User: What surface of the target, a DUF6318 domain-containing protein from Promicromonosporaceae, does this minibinder cover?

Target: MVIKPARPAAMDDDGPAGAEAAARYFLELDSYMQATGDTTEWEAMSHQSCEFCAKRRDQARQIAANGDIFSGGVSSVQVVDTYVQEPTTGLWPVDLELHESATTITDDSGEAVYRNAANSHRTIVKVGRRDNQWVIVVVGHAAS

Starting binder: MESLEENAGFDQETQLKAYEILRKYKDSGGDVRKLSYEEIIFLLIFLPDEMRREFLRRLAEAEERR

Structure prediction before any mutation:
């Protein structure tokens, strides 16, 4: 039973608090998308230039196409800082720690195809606005 | 500055590629000959330790079935 994360009210803020809420919500959508194949909200929030966003969407589609089952991989986010809005791009850089629970992808007989342990890593998410909605433009990883 | 490869998770491009290779291997009925040398090396380098050990175990079993 996978529950779609609710859109947080904090995303209605058009400043840094809204950007932080959008980054967190977007990352939390990932495991829902992978588990269900429902890419609708992820795609709605993904800017066309976001390679990370496109790659995760493609994985969700591939898992669904193979009839495999994605379990776990649940993101929890600790925001470290939200930097000043970039003057040239208008993007809010949100610096965060991303914690992901263990992931299993199994086939329709229950055999594991892929597993990964729980992990944590530092992530920069750059969030912009388009038509009064938040969009994710960059998700970058840094080893720490 | 400590080594980062033991801390586990790898980037999403690596996860996608590992899944694709493992799915191909599984679809072949576990036939190592369907994987290229480069694909095998990729798995040996980039799979999480648990998966790598399992893959090595399966490779050994395939060798025994000559």
């Amino acid at each position: 039973m996978v529950i779609k994360p609710a859109r947080p009210a904090a995303m209605d803020d058009d400043g840094p608090a809204g950007a932080e809420a959008a980054a967190r919500y977007f990352l939390e959508l990932d495991s829902y998308m992978q588990a269900t194949g429902d890419t609708t909200e992820w795609e709605a929030m993904s800017h066309q230039s976001c390679e990370f966003c496109a790659k995760r969407r493609d994985q969700a589609r591939q898992i669904a196409a193979n009839g495999d089952i994605f379990s776990g991989g649940v993101s929890s986010v600790q925001v470290v800082d939200t930097y000043v809005q970039e003057p040239t791009t208008g993007l809010w850089p949100v610096d965060l720690e991303l914690h992901e629970s263990a992931t299993t992808i199994t086939d329709d007989s229950g055999e594991a195809v892929y597993r990964n342990a729980a992990n944590s890593h530092r992530t920069i998410v750059k969030v912009g606005r388009r038509d009064n909605q938040w969009v994710i433009v960059v998700v970058g990883h840094a080893a720490s | 500055m400590e080594s980062l490869e033991e801390n586990a998770g790898f980037d999403q491009e690596t996860q996608l590629k590992a899944y694709e290779i493992l799915r191909k291997y599984k679809d072949s009925g576990g036939d190592v000959r369907k994987l290229s040398y480069e694909e095998i090396i990729f798995l040996l380098i980039f799979l999480p330790d648990e998966m790598r050990r399992e893959f090595l175990r399966r490779l050994a079993e395939a060798e025994e079935r000559r």

Reply: It covers a target helix running through Phe52, Lys55, Arg56, Gln59 and Asn66, and a neighboring strand bearing Val113, Tyr114 and Arg115. The binder's first helix makes most of the contacts, with its third helix reaching the strand. All structures and binding effects here are predictions, and no binder has been made or tested.

User: What happens with Glu13Gln and Leu22Asn in the binder?

Reply: In the first helix, Glu13 forms a salt bridge with target Lys55, and Leu22 rests on target Val113 and Tyr114. The pair gives a predicted loss, with no reliable binding arrangement. Polar asparagine may suit that hydrophobic patch poorly, though the removed charge could also matter.

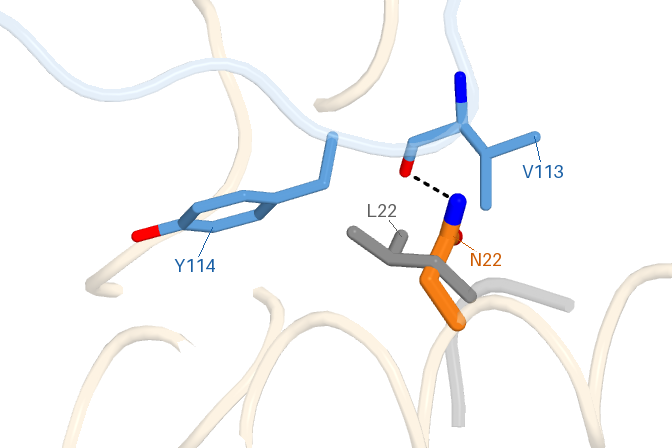
Leu22Asn beside target Val113 and Tyr114, with old side chains gray, new ones orange and target residues blue. Each close-up shows one of several predicted models, with close polar atoms joined by dashes; the text follows the consensus of the predictions, so the two can differ.

User: And Gly9Thr, Arg23Asn and Met51Tyr?

Reply: Loop residue Gly9 has no lasting contact. Arg23 pairs with target Asp68 and hydrogen-bonds to the Asn66 backbone, while Met51, in the third helix, lies against target Tyr114 and Arg115. This design is expected to reduce affinity, and its placement is uncertain. Asparagine lacks arginine's reach and charge, which is one plausible cause.

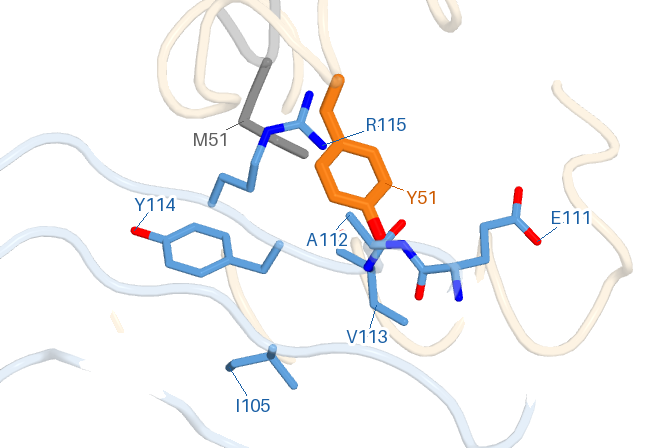
Met51Tyr, overlaid on the earlier pose, near target Tyr114 and Arg115.

User: What about Leu22Phe with Pro48Glu?

Reply: Leu22 touches target Val113 and Tyr114, and loop residue Pro48 only grazes target Tyr114, Arg115 and Asn116. Predicted binding is about the same, so the starting design stays. The binder shifts, with Phe22 against target Val113 and Glu48 against Arg115. Position 22 seems to tolerate another hydrophobic side chain.

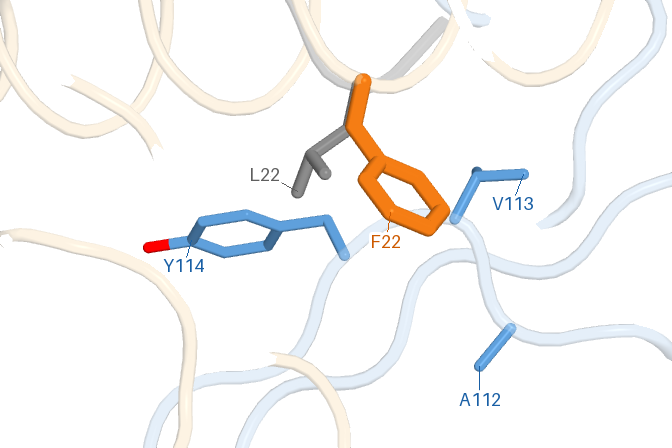
Leu22Phe beside target Ala112, Val113 and Tyr114.

User: How do Gln12Leu and Gln15Glu fare?

Reply: Both sit early in the first helix. Gln12 lies against target Phe52 and Arg56, while Gln15 hydrogen-bonds to target Arg56 and Gln59 and touches Tyr114. The result is a large predicted gain, making this the best design so far.

Leu12 keeps both contacts, reaches target Glu100 and adds a backbone hydrogen bond to Arg56. Glu15 now forms a salt bridge with that arginine. Hydrophobic packing beside a charge pair probably explains the gain, though their shares cannot be separated. It comes despite binder Glu13 losing its bridge to target Lys55.

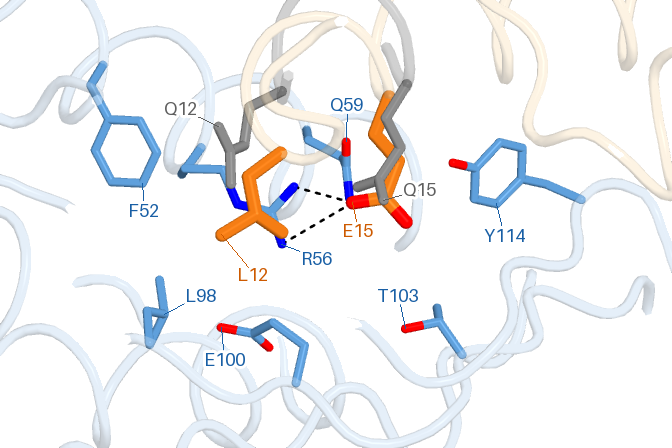
Gln12Leu and Gln15Glu among target Phe52, Arg56, Gln59, Glu100 and Tyr114.

User: Building on that, what do Phe10Pro and Leu16Ala do?

Reply: Phe10, in the loop before the first helix, now touches target Phe52, Leu98 and His121. Leu16 meets target Asp58 and Gln59. Together the changes are expected to enhance affinity, and both carry forward.

Pro10 contacts target Asn116, Ala16 fits against target Lys55 and Gln59, and binder Gly9 and Asp11 gain hydrogen bonds to target His121 and His141, respectively. Smaller side chains may let this end of the helix settle more comfortably.

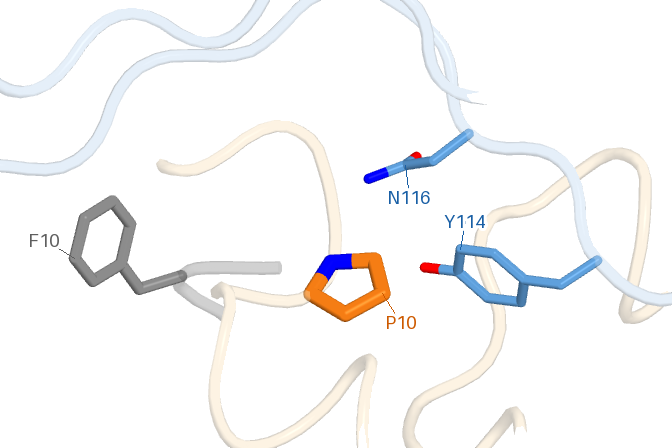
Phe10Pro near target Tyr114 and Asn116, with the old binder overlaid on the new pose.

User: What of Ala16Trp, Tyr19Met and Glu20Thr?

Reply: Ala16 faces target Lys55 and Gln59, and Glu20 brushes target Gln62. Tyr19 nestles among target Gln62, Ile63, Ile105 and Val113, hydrogen-bonding to Asn66 and Asp68. A large predicted loss follows, with no dependable pose. Methionine cannot replace tyrosine's ring and hydroxyl, and tryptophan may crowd the target helix.

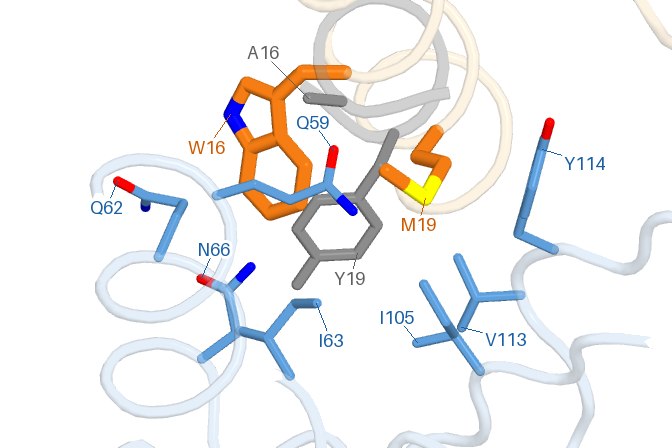
Tyr19Met and Ala16Trp near target Gln59, Ile63, Asn66, Ile105 and Val113.

User: And Asn7Arg, Pro10Gly and Asp11Thr?

Reply: Asn7 and Asp11 touch target His121, Asp11 also hydrogen-bonds to target His141, and Pro10 meets target Asn116. Expected affinity is essentially unchanged, so none is kept. Arg7 and Thr11 find no steady partner, but Gly10's backbone bonds to target Asn116, and binder Glu15 regains a hydrogen bond to target Gln59. These exchanges may cancel out.

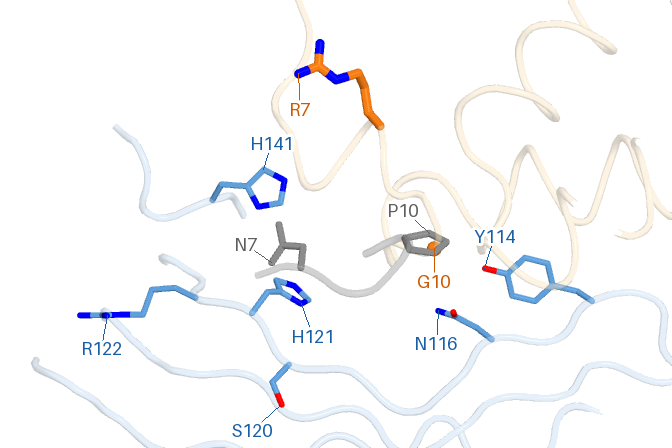
Pro10Gly and Asn7Arg near target Asn116, His121 and His141.

User: What follows from Leu4Met and Glu50Val?

Reply: Leu4, in the opening loop, skims target Glu97, and Glu50, in the third helix, forms a salt bridge with target Arg115. This comes out as a predicted loss. Met4 has no stable contact, and Val50 touches the arginine without balancing its charge. The missing bridge is the likelier cause.

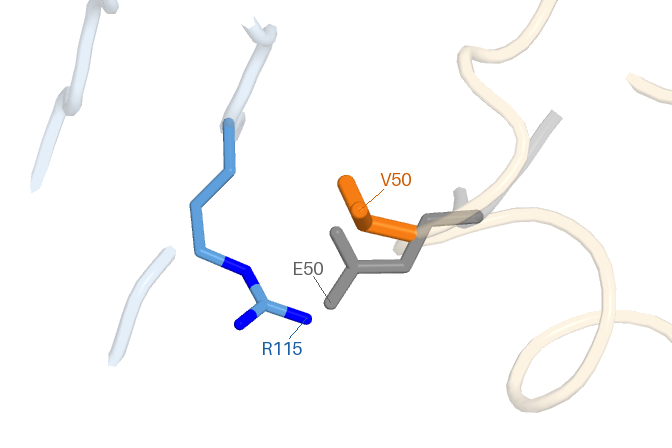
Glu50Val beside target Arg115.

User: How about Asn7Trp with Ala16Gln?

Reply: Asn7 rests on target His121, and Ala16 on target Lys55 and Gln59. The combination is expected to reduce affinity. Trp7 finds no partner, Gln16 keeps only target Gln59, and binder Gly9 and Asp11 lose contacts with target His121. As with tryptophan at position 16, extra bulk may disturb the helix's fit.

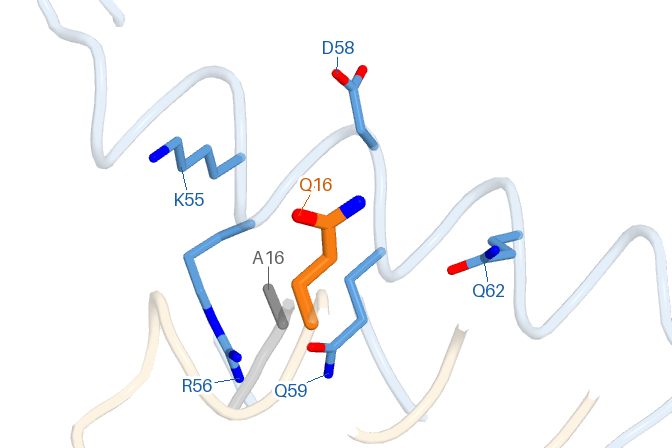
Ala16Gln beside target Lys55, Asp58 and Gln59.

User: What about Gly9Leu, Asp11Pro and Glu54Arg?

Reply: Gly9's backbone bonds to target His121, Asp11 engages target His121 and His141, and Glu54, in the third helix, has no steady contact. The three bring a predicted gain and give the best design so far.

Pro11 lies against both histidines, Leu9 just reaches target His141, and Arg54 hydrogen-bonds to the backbone of target Ala112. Binder Pro10 now meets target Phe52 and Gly140. Proline may steady the start of the helix while arginine adds an anchor, but no single change can be credited.

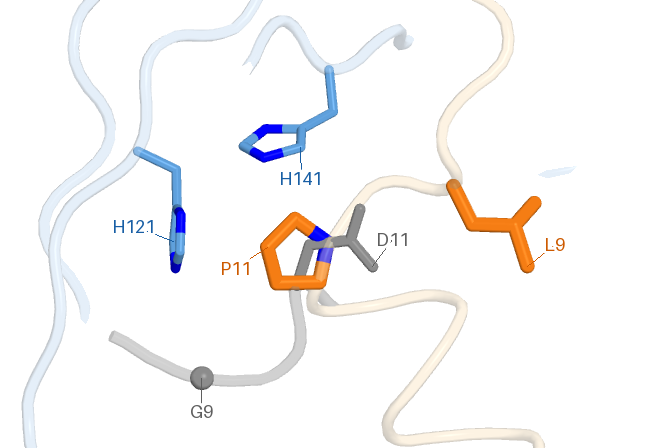
Asp11Pro and Gly9Leu beside target His121 and His141.

User: From there, what do Met1Val and Glu20Ser do?

Reply: Met1 has no persistent contact, and Glu20 leans on target Gln62. Predicted affinity holds level, and neither is adopted. Val1 stays free and Ser20 only brushes that glutamine, suggesting the contact contributes little.

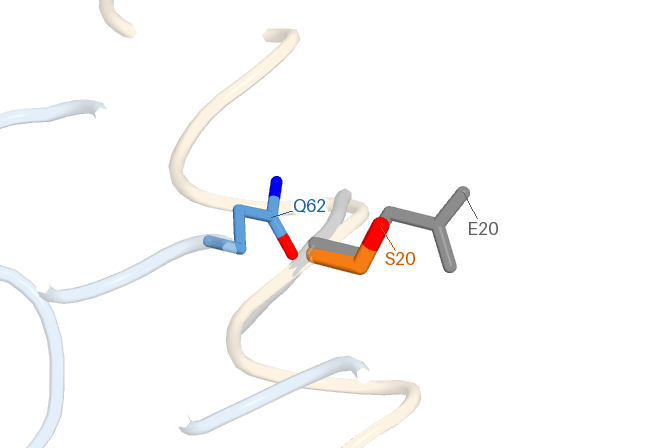
Glu20Ser beside target Gln62.

User: And Glu20Ser paired with Asn7Arg?

Reply: Glu20 again starts against target Gln62, while Asn7 now has no steady partner. There is no appreciable predicted change. Ser20 hydrogen-bonds to the glutamine, Arg7 stays unengaged, and binder Pro11 loses target His141. Both changed positions appear tolerant.

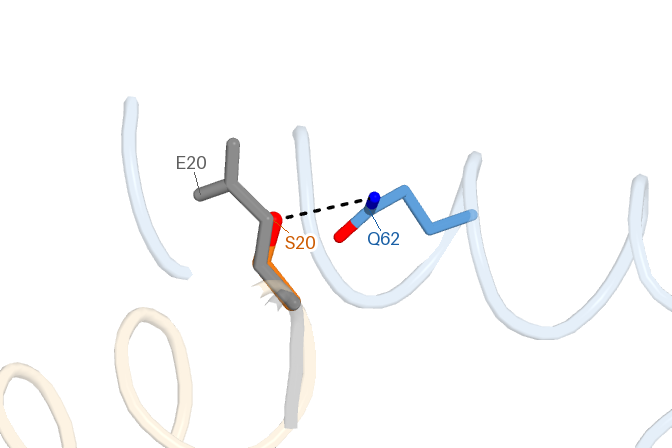
Glu20Ser with target Gln62.

User: What happens with Ala16Ile, Arg23Met and Leu47Val?

Reply: Ala16 contacts target Lys55 and Gln59, Arg23 holds target Asn66 and Asp68, and loop residue Leu47 touches target Tyr114. Affinity is expected to fall sharply. Ile16 meets target Lys55 and Arg56, Met23 loses the salt bridge and hydrogen bond, and Val47 scarcely reaches target Val113. Binder Pro10 also leaves target Phe52 and Gly140. Crowding at 16 and the lost charge at 23 probably both contribute.

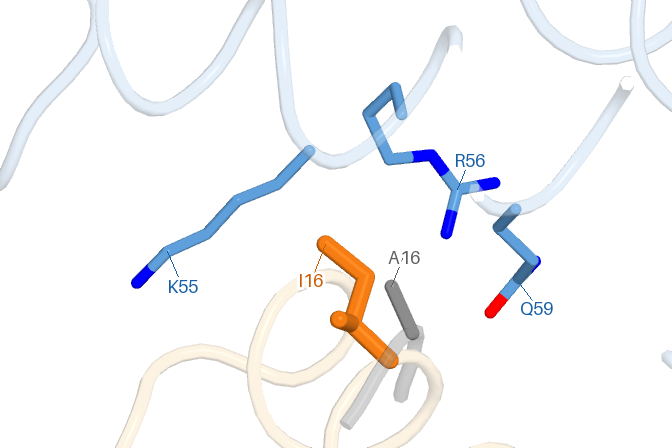
Ala16Ile beside target Lys55, Arg56 and Gln59.

User: What about Asn7Arg, Val32Pro and Pro48Gly?

Reply: All three sit in loops, and only Pro48 has steady contacts, with target Tyr114 and Asn116. The predicted loss is large. None of the new residues engages the target. Arg7 was tolerated earlier, which points toward the other two: glycine removes packing and may loosen its loop, while Pro32 could strain the binder's fold.

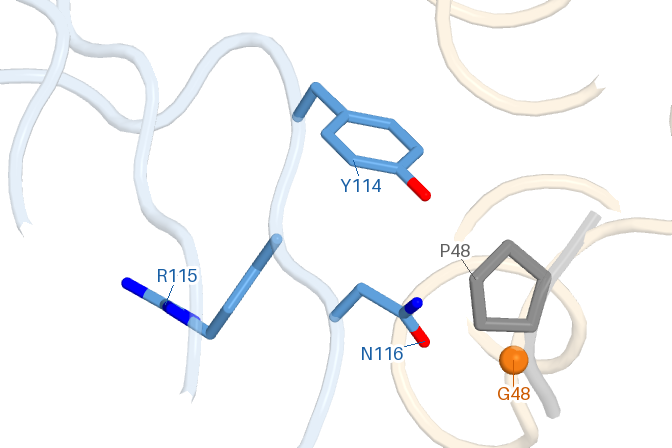
Pro48Gly near target Tyr114, Arg115 and Asn116.

User: And Glu13Thr with Tyr19His?

Reply: Glu13 lies against target Phe52 and Lys55. Tyr19 occupies its site by target Ile63, Ile105 and Val113, bonding to Asn66 and Asp68. These changes are expected to reduce affinity greatly, and the binder's position becomes uncertain. Histidine is probably too short and polar to stand in for tyrosine, though threonine may also weaken the helix.

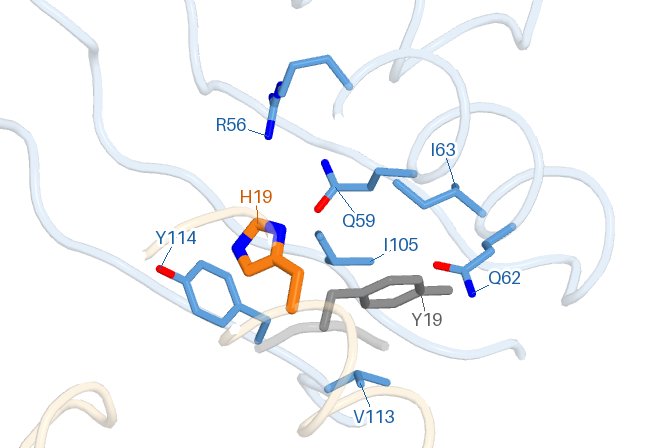
Tyr19His, overlaid on the earlier pose, near target Gln62, Ile63, Ile105 and Val113.

User: How do Glu5Ala and Lys17Glu compare?

Reply: Loop residue Glu5 grazes target His141, and Lys17, in the first helix, has no regular partner. The prediction is roughly a tie, so neither carries forward. Ala5 makes no lasting contact, while Glu17 gains a salt bridge with target Lys55. An exposed charge pair may add little, and binder Pro11 also loses target His141.

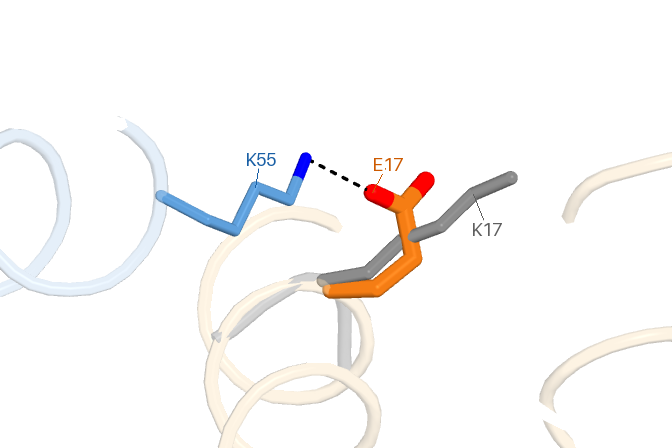
Lys17Glu beside target Lys55.

User: What do Tyr19Leu, Pro48Gln and Met51Val do?

Reply: Tyr19 spans the target's helix and strands, Pro48 touches target Tyr114 and Asn116, and Met51 covers target Tyr114 and Arg115. They produce a large predicted loss, with no trustworthy arrangement of the complex. Leucine cannot make tyrosine's hydrogen bonds, and valine has less reach than methionine, so several contacts may weaken together.

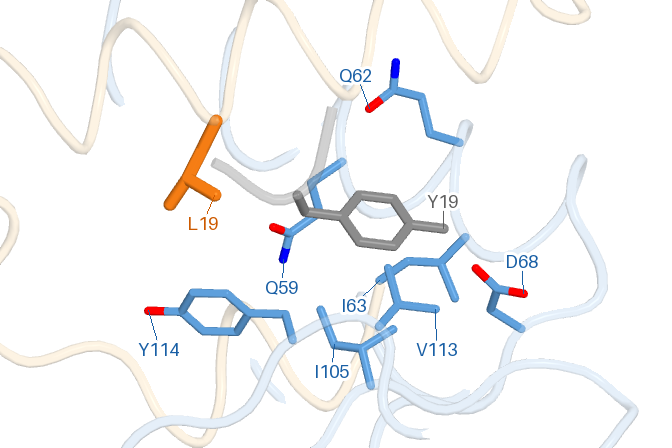
Tyr19Leu, overlaid on the earlier pose, near target Ile63, Asp68, Ile105 and Val113.

User: Which design is best overall?

Reply: The one combining Gly9Leu, Phe10Pro, Asp11Pro, Gln12Leu, Gln15Glu, Leu16Ala and Glu54Arg. It shows a large predicted gain over the start, with a confidently modelled interface.

Its sequence is: MESLEENALPPLETEAKAYEILRKYKDSGGDVRKLSYEEIIFLLIFLPDEMRRRFLRRLAEAEERR

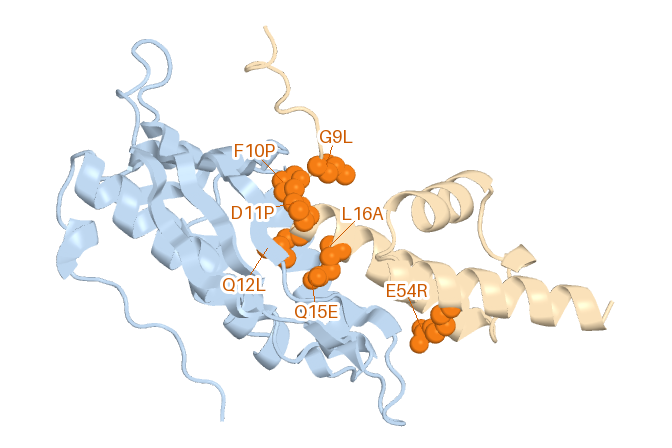
The final complex, with the target pale blue, the binder pale orange and side chains that differ from the start as orange spheres.

User: So what does this target want from a binder?

Reply: Along the binder's first helix, the predictions favor hydrophobic Leu12 against target Phe52, acidic Glu15 opposite target Arg56, and a small residue at 16. Tyr19 appears central, joining hydrophobic packing to hydrogen bonds with target Asn66 and Asp68. Position 22 suits a hydrophobic side chain over target Val113, and Arg23 complements target Asp68. Prolines at 10 and 11 fit, though neither is shown to be essential.

Along the target strand, the favored design keeps binder Leu47, Pro48 and Met51 against target Tyr114, acidic Glu50 opposite target Arg115, and Arg54 reaching the target's Ala112 backbone.

The predictions argue against bulk at binder position 16, replacing Tyr19, removing the charge at 23 or 50, and glycine at 48. Each of these comes with other changes, so the individual lessons remain inferences.